# A minibinder on a DUF1971 domain

The binder covers a surface of strands, loops and a short helix on a DUF1971 domain-containing protein from Erythrobacteraceae, where hydrophobic side chains lie among several arginines. All structures and binding outcomes here are computed, not measured.

Target sequence: MVSGRPKALPDGTAPYRSLGPFGPSDLPSGLLRRHRLAEGVWGLLRLQAGRVVFVWEDGSEEREELTAPAELVVPPQVPHHLEVEGDFSIALTFHR

Starting binder, 64 residues: MSFEERFREVLERYEDTEDFIAFAREARREFRSPEELREFIELAYALASEEAAEKLERALRALQ

Computed backbone of the complex, before any changes:
């Protein structure tokens, strides 16, 4: 089901680290390759400027185009990567 | 130095090394508290490739 992606962080989780904002010059390169959050860790991707594509790698290969301002909830252990072109600003907050 | 800067410096120094035990020892030395080390591992999964993060985690476990 393509619409089964989480839309909100689970109740009871709390933020514990914020990183960024990152632009083209300092985005960690691992984000452009297959990666996944650790067990129990949820991510909130906040796109503050520009456009990026979030690609799910859980067999669906679903692509989500994000245009700022946008947020995307990233669940634990689900592989994904970003595709970027041009200018952008991304902030990440991790919850557990 | 920020946690993120320490993470990137550690990872970059050993990124192309075959000596993953030395890499894990450096990480354990840099992030001495259990809380910081756990967060370093979580950040490795979040900001590095899955392959690199899994190698780091395995090496840390092997150090006993």
């Amino acid at each position: 089901m393509v619409s089964g992606r989480p839309k909100a962080l689970p109740d009871g989780t709390a933020p514990y680290r914020s990183l960024g904002p990152f632009g083209p010059s300092d985005l960690p390169s691992g984000l452009l390759r297959r990666h996944r959050l650790a067990e129990g860790v949820w991510g909130l991707l906040r796109l503050q400027a520009g456009r990026v594509v979030f690609v799910w790698e859980d067999g669906s290969e679903e692509r989500e185009e994000l245009t700022a301002p946008a947020e995307l909830v990233v669940p634990p252990q689900v592989p994904h990567h970003l595709e970027v072109e041009g200018d952008f600003s991304i902030a990440l907050t991790f919850h557990r | 130095m920020s946690f993120e800067e320490r993470f990137r410096e550690v990872l970059e120094r050993y990124e192309d090394t075959e000596d993953f035990i030395a890499f894990a020892r450096e990480a354990r030395r840099e992030f001495r508290s259990p809380e910081e080390l756990r967060e370093f591992i979580e950040l490795a999964y979040a900001l590095a490739s899955e392959e690199a993060a899994e190698k780091l985690e395995r090496a840390l476990r092997a150090l006993q």

Binder helix 3 lays Leu43, Ala46 and Leu47 over a patch formed by target Leu19, Pro28, Leu31 and Phe94, while glutamates pair with nearby arginines. Helix 1 and the start of helix 4 flank it. All mutations are in the binder, and the starting design is the first lead.

## Glutamate 4 to aspartate, glutamate 39 to isoleucine, leucine 43 to arginine

The predicted interaction loses much of its strength, and the mutant cannot be placed reliably. Originally, Glu4 touches target Leu19, Glu39 pairs with target Arg17, and Leu43 covers target Phe94. Putting a positive charge on a hydrophobic patch ringed by arginines is the likeliest problem.

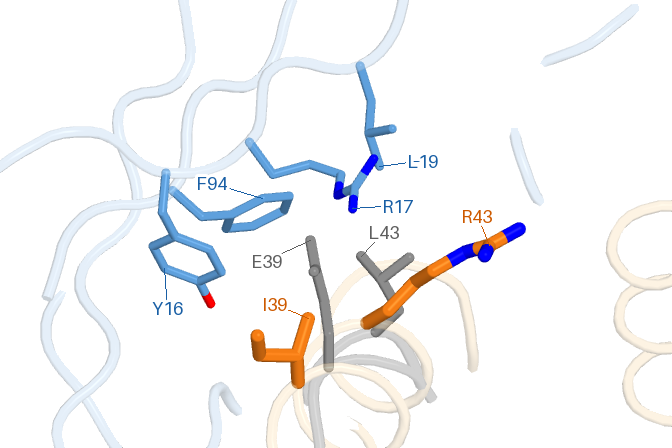
Leucine 43 to arginine and glutamate 39 to isoleucine, overlaid on the earlier pose near target Tyr16, Arg17, Leu19 and Phe94, with old side chains gray, new ones orange and target residues blue. Here and below, any dashes link polar atoms that lie close in one sampled model; a bond that most other predictions lack is treated as absent in the text.

## Glutamate 15 to isoleucine, glutamate 39 to proline, alanine 48 to proline

Predicted affinity falls sharply, leaving no dependable docking. Glu15 and Ala48 only graze the target in the lead, whereas Glu39 forms a salt bridge. Proline lacks a backbone NH, so Pro39 may disrupt helix 3, and Pro48 may strain the following loop.

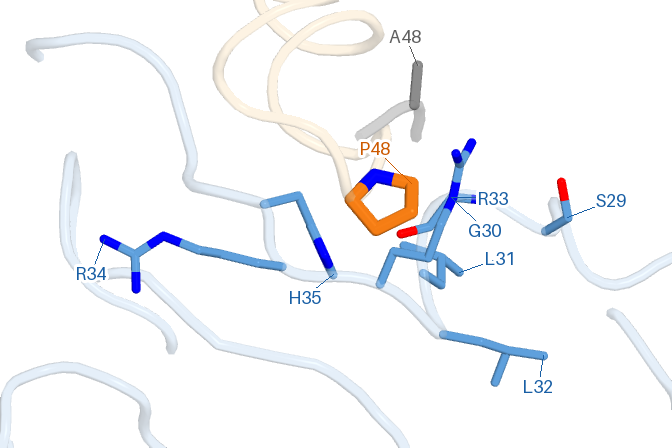
Alanine 48 to proline, overlaid on the earlier pose beside target Ser29 through His35.

## Arginine 8 to asparagine, glutamate 42 to methionine, tyrosine 45 to glycine

The modelled hold is far looser, and its geometry uncertain. Arg8 has little contact to lose, but methionine cannot reproduce Glu42's hydrogen bond to target Tyr16 and salt bridge to target Arg96. Glycine removes the ring resting on target Ala38 and may destabilize the helix.

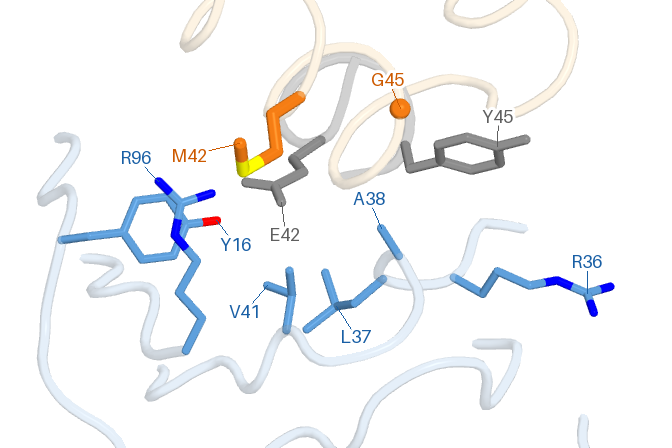
Glutamate 42 to methionine and tyrosine 45 to glycine, near target Tyr16, Ala38, Val41 and Arg96.

## Glutamate 15 to glutamine

This mutation produces a large gain in predicted binding and becomes the current lead. Glu15, in helix 1, only brushes target Arg33, whereas Gln15 hydrogen-bonds to target Ser29. The neutral amide can donate as well as accept hydrogen bonds, which probably suits this spot. Binder Phe7 also settles against target Leu19.

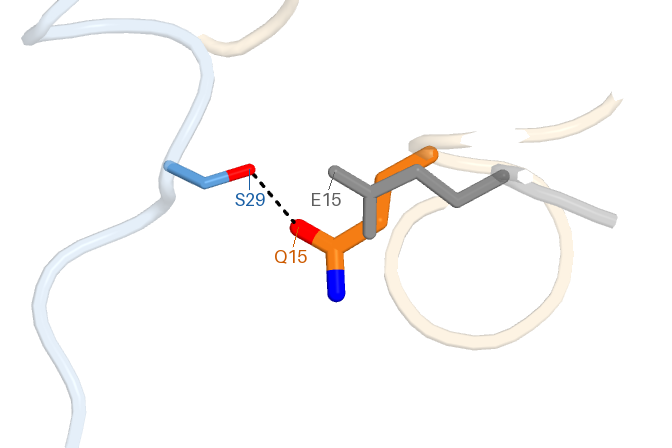
Glutamate 15 to glutamine beside target Ser29, with the old binder overlaid on the new pose.

## Aspartate 16 to asparagine

Against the current lead, this mutant is predicted to bind far more weakly. Asp16, in the loop after helix 1, forms a salt bridge with target Arg33; Asn16 merely skims target Ser29. Binder Leu47 also loses a backbone hydrogen bond to target Gly30. New contacts elsewhere do not compensate, suggesting that this loop benefits from a negative charge.

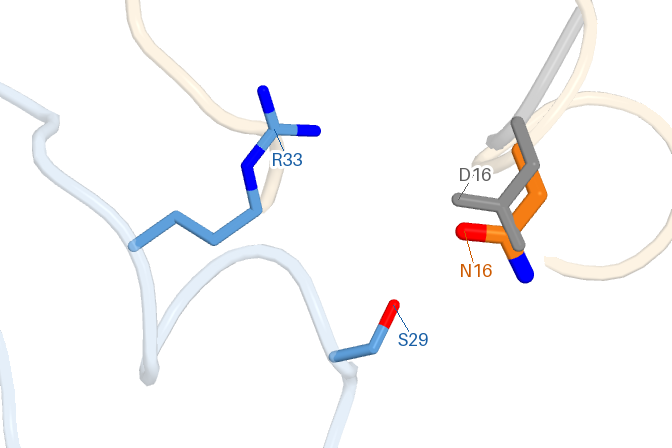
Aspartate 16 to asparagine, with target Ser29 and Arg33.

## Leucine 11 to phenylalanine, threonine 17 to serine, glutamate 39 to aspartate

The predicted interaction gains strength, and all three mutations enter the current lead. Asp39 keeps the salt bridge to target Arg17 and adds one to target Arg96. Phe11 just reaches target Pro28, while position 17 still makes no lasting contact.

Elsewhere, binder Glu4 pairs with target Arg17, Gln15 shifts to the backbone of target Ser29, and Asp16 trades its salt bridge for a hydrogen bond to that serine. Better charge pairing may help, but no single mutation can be credited.

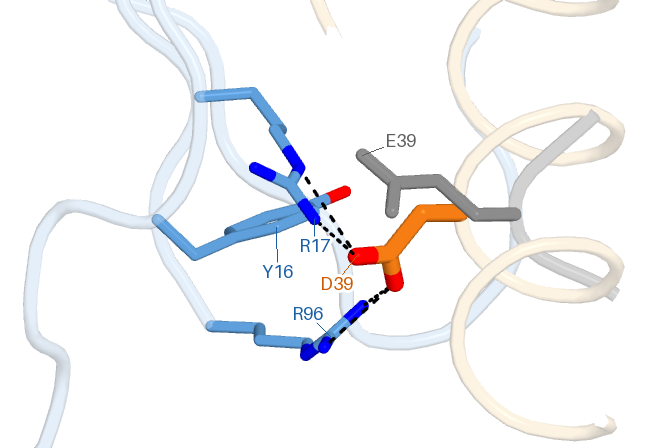
Glutamate 39 to aspartate, with target Tyr16, Arg17 and Arg96.

## Glutamine 15 to phenylalanine, alanine 46 to valine, leucine 47 to phenylalanine

Computed affinity drops steeply, and no trustworthy complex emerges. Phe15 cannot replace glutamine's hydrogen bond to target Ser29. Branched Val46 and bulky Phe47 may also fit poorly where their predecessors meet target Phe94, Leu19, Pro28 and Leu31.

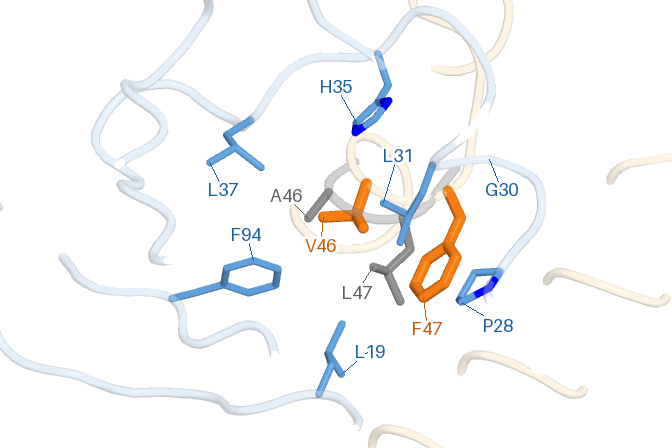
Leucine 47 to phenylalanine and alanine 46 to valine, near target Leu19, Pro28, Leu31 and Phe94.

## Glutamate 4 to aspartate, aspartate 39 to isoleucine, serine 49 to proline

The predicted hold is about as firm as before, so the lead stays. Asp4 still pairs with target Arg17 but no longer reaches target Leu19. Ile39 exchanges its salt bridges for packing against target Tyr16 and Arg17, and loop residue Pro49 adds contact with target Gly30. Gains and losses may cancel. Since Asp4 and Ile39 are tolerated here, Arg43 looks more responsible for the first mutant's result.

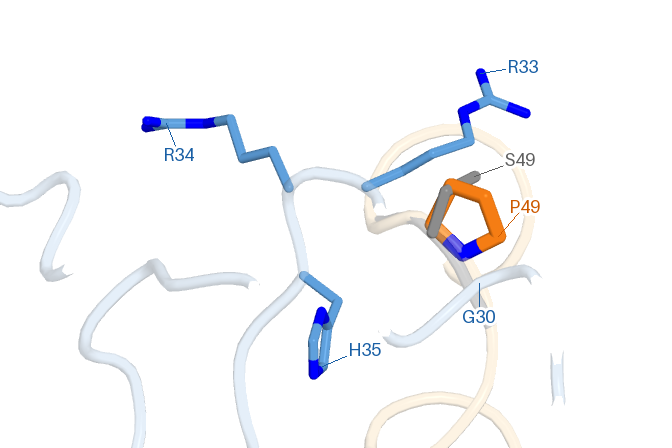
Serine 49 to proline, with target Gly30, Arg33, Arg34 and His35.

## Glutamine 15 to lysine, aspartate 16 to glutamate, leucine 43 to serine

Together these produce a large loss in modelled binding. Glu16 preserves its hydrogen bond to target Ser29, but Lys15 loses glutamine's. Small, polar Ser43 hardly reaches target Arg17 and Leu19 and leaves target Phe94, probably opening a gap in the hydrophobic center.

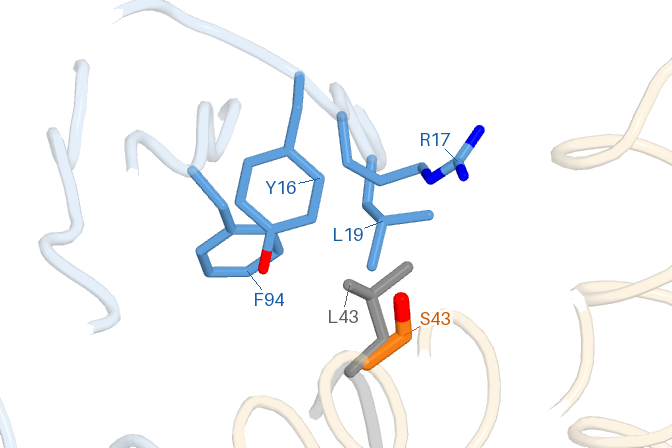
Leucine 43 to serine, with target Tyr16, Arg17, Leu19 and Phe94.

## Phenylalanine 3 to histidine, aspartate 16 to glutamine, glutamate 50 to aspartate

This mutant is expected to bind much more weakly than the current lead. His3 gives up the contact with target Arg17, and Gln16 the hydrogen bond to target Ser29. Asp50 retains the salt bridges to target Arg34 and Arg36, so suspicion falls on the other two mutations.

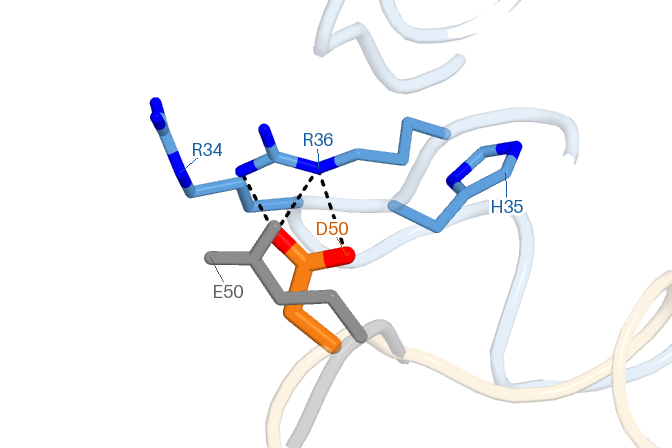
Glutamate 50 to aspartate, with target Arg34, His35 and Arg36.

## Glutamate 4 to tyrosine, arginine 38 to lysine, glutamate 42 to arginine

The computed interaction loses a great deal of strength. Tyr4 reaches target Phe22 but forfeits the salt bridge to target Arg17. Lys38 withdraws a positive charge from target Arg96, yet Arg42 puts one there, replacing a salt bridge and losing the hydrogen bond to target Tyr16. That charge reversal probably costs the most.

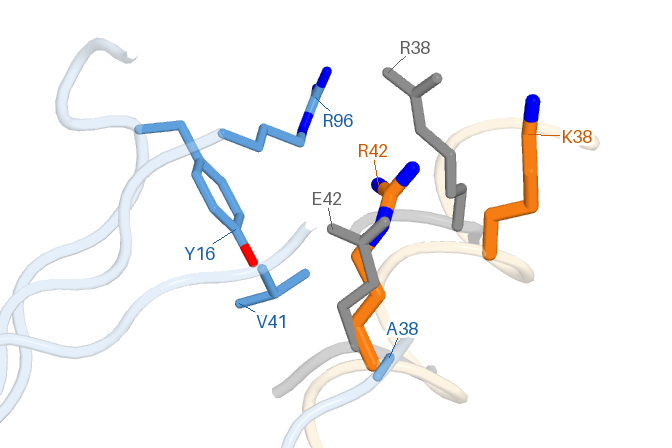
Glutamate 42 to arginine and arginine 38 to lysine, with target Tyr16, Ala38, Val41 and Arg96.

## Leucine 43 to glycine, alanine 46 to serine, glutamate 50 to valine

Predicted affinity decreases greatly. Ser46 still touches target Phe94, but Gly43 abandons that ring and target Leu19. Val50 keeps the backbone hydrogen bond to target Arg34 while losing the salt bridges to target Arg34 and Arg36. Either the lost packing or the lost charge could account for the drop.

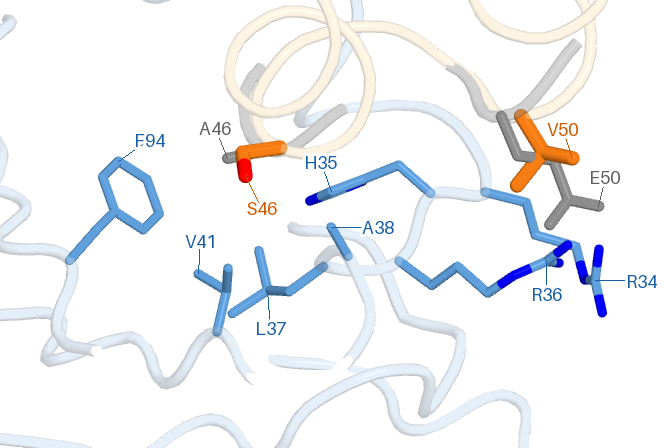
Glutamate 50 to valine and alanine 46 to serine, near target Arg34, Arg36, Ala38 and Phe94.

## Glutamate 50 to aspartate

The modelled hold is neither appreciably firmer nor looser, and the lead is unchanged. Asp50, in helix 4, keeps glutamate's salt bridges, touches target His35 and adds a hydrogen bond to the backbone of target Arg36. Either acid apparently serves, supporting the view that its earlier companions, His3 and Gln16, account for that mutant's loss.

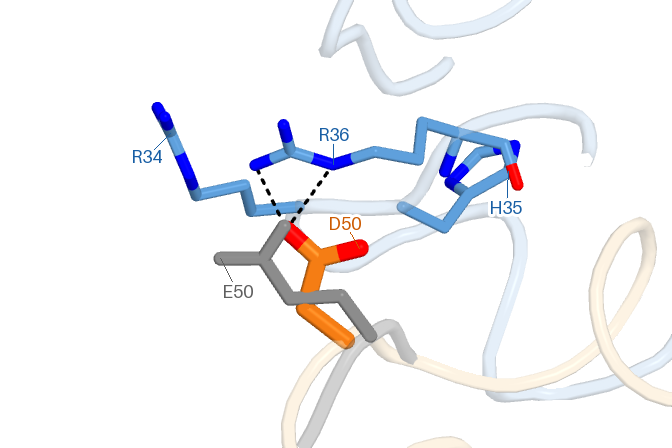
Glutamate 50 to aspartate alone, with target Arg34, His35 and Arg36.

## Arginine 32 to proline

This mutation produces essentially no change in predicted binding and is not kept. Neither residue makes lasting contact with the target, and this binder loop seems to accommodate proline.

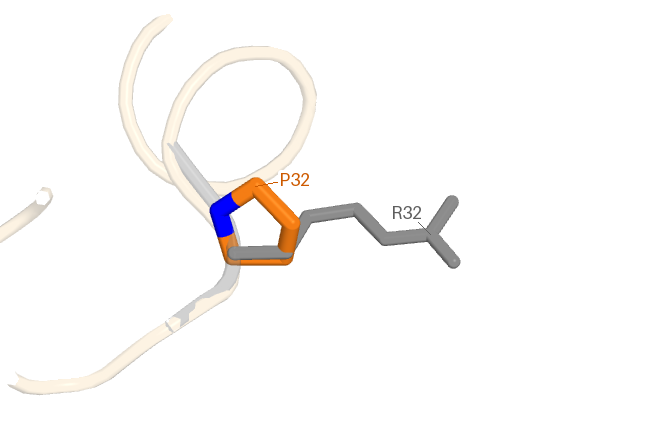
Arginine 32 to proline, with no target residue close enough to draw.

## Tyrosine 45 to glutamate

Mutant and current lead are predicted to bind about equally, so the lead stands. Tyr45 only skims target His35, Arg36 and Ala38. Glu45 rests against that alanine without forming a salt bridge, and binder Asp39 loses its pairing with target Arg96. The ring appears dispensable here.

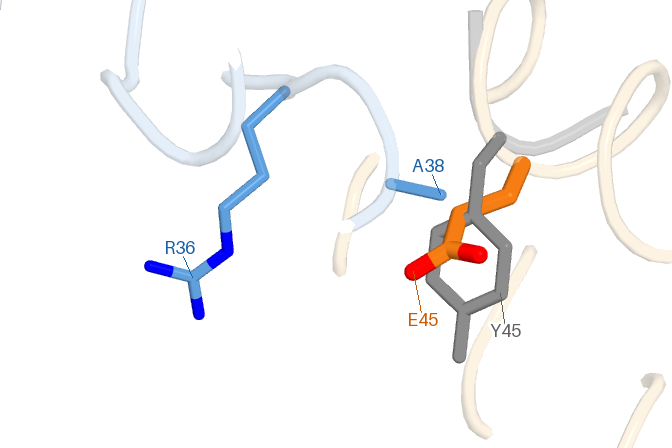
Tyrosine 45 to glutamate, with target Arg36 and Ala38.

## Arginine 8 to methionine, alanine 46 to asparagine, glutamate 50 to aspartate

The predicted interaction gains strength, and the mutant becomes the current lead. Where Arg8 makes no lasting contact, Met8 lies against target Leu19 and Phe22. Asn46 still meets target Phe94, reaches target Leu37 and hydrogen-bonds to the backbone of target Ala38. Asp50 repeats the contacts it makes alone, where it is neutral, so the gain probably comes from Met8, Asn46 or both.

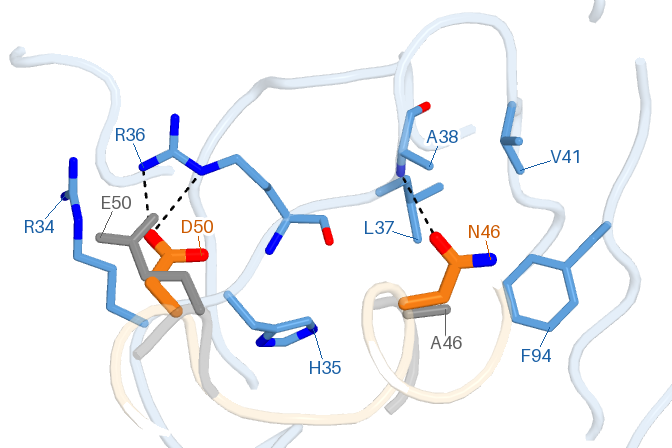
Alanine 46 to asparagine and glutamate 50 to aspartate, near target Arg34, Arg36, Leu37, Ala38 and Phe94.

## What this target wants

The last mutant is the best overall, with a confidently modelled interface and far stronger predicted binding than the start. It carries Met8, Phe11, Gln15, Ser17, Asp39, Asn46 and Asp50.

Final sequence: MSFEERFMEVFERYQDSEDFIAFAREARREFRSPEELRDFIELAYNLASDEAAEKLERALRALQ

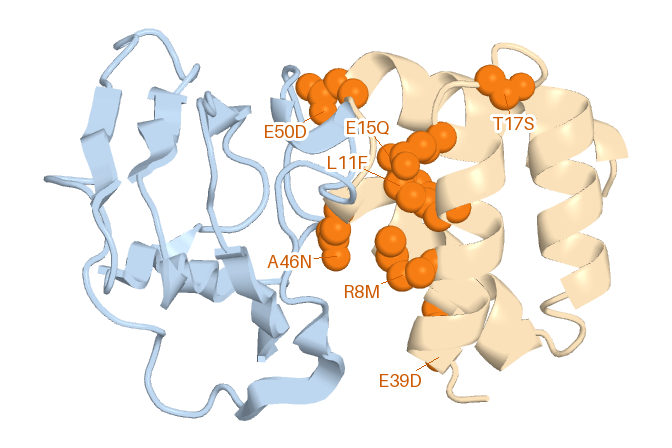
The final complex, with the target pale blue, the binder pale orange and side chains that differ from the start as orange spheres.

The predictions favor a hydrophobic center, with binder Leu43 and Leu47 covering target Leu19, Pro28 and Phe94, flanked by Phe3 and Met8. Asparagine at binder position 46 combines packing with a hydrogen bond to the target backbone.

Around that center, they favor acids: binder Glu42 for target Arg96, Asp50 or Glu50 for target Arg34 and Arg36, and, less strictly, positions 4 and 39 for target Arg17. Near target Ser29, the binder does best with neutral Gln15 beside charged Asp16, the two preferences most clearly established by single mutations.

The predictions disfavor neutralizing binder Asp16. With less certainty, because these mutations come in groups, they also disfavor shrinking or charging Leu43, removing or reversing the charge of Glu42, replacing Gln15 with a hydrophobic or basic residue, and placing proline or glycine within helix 3.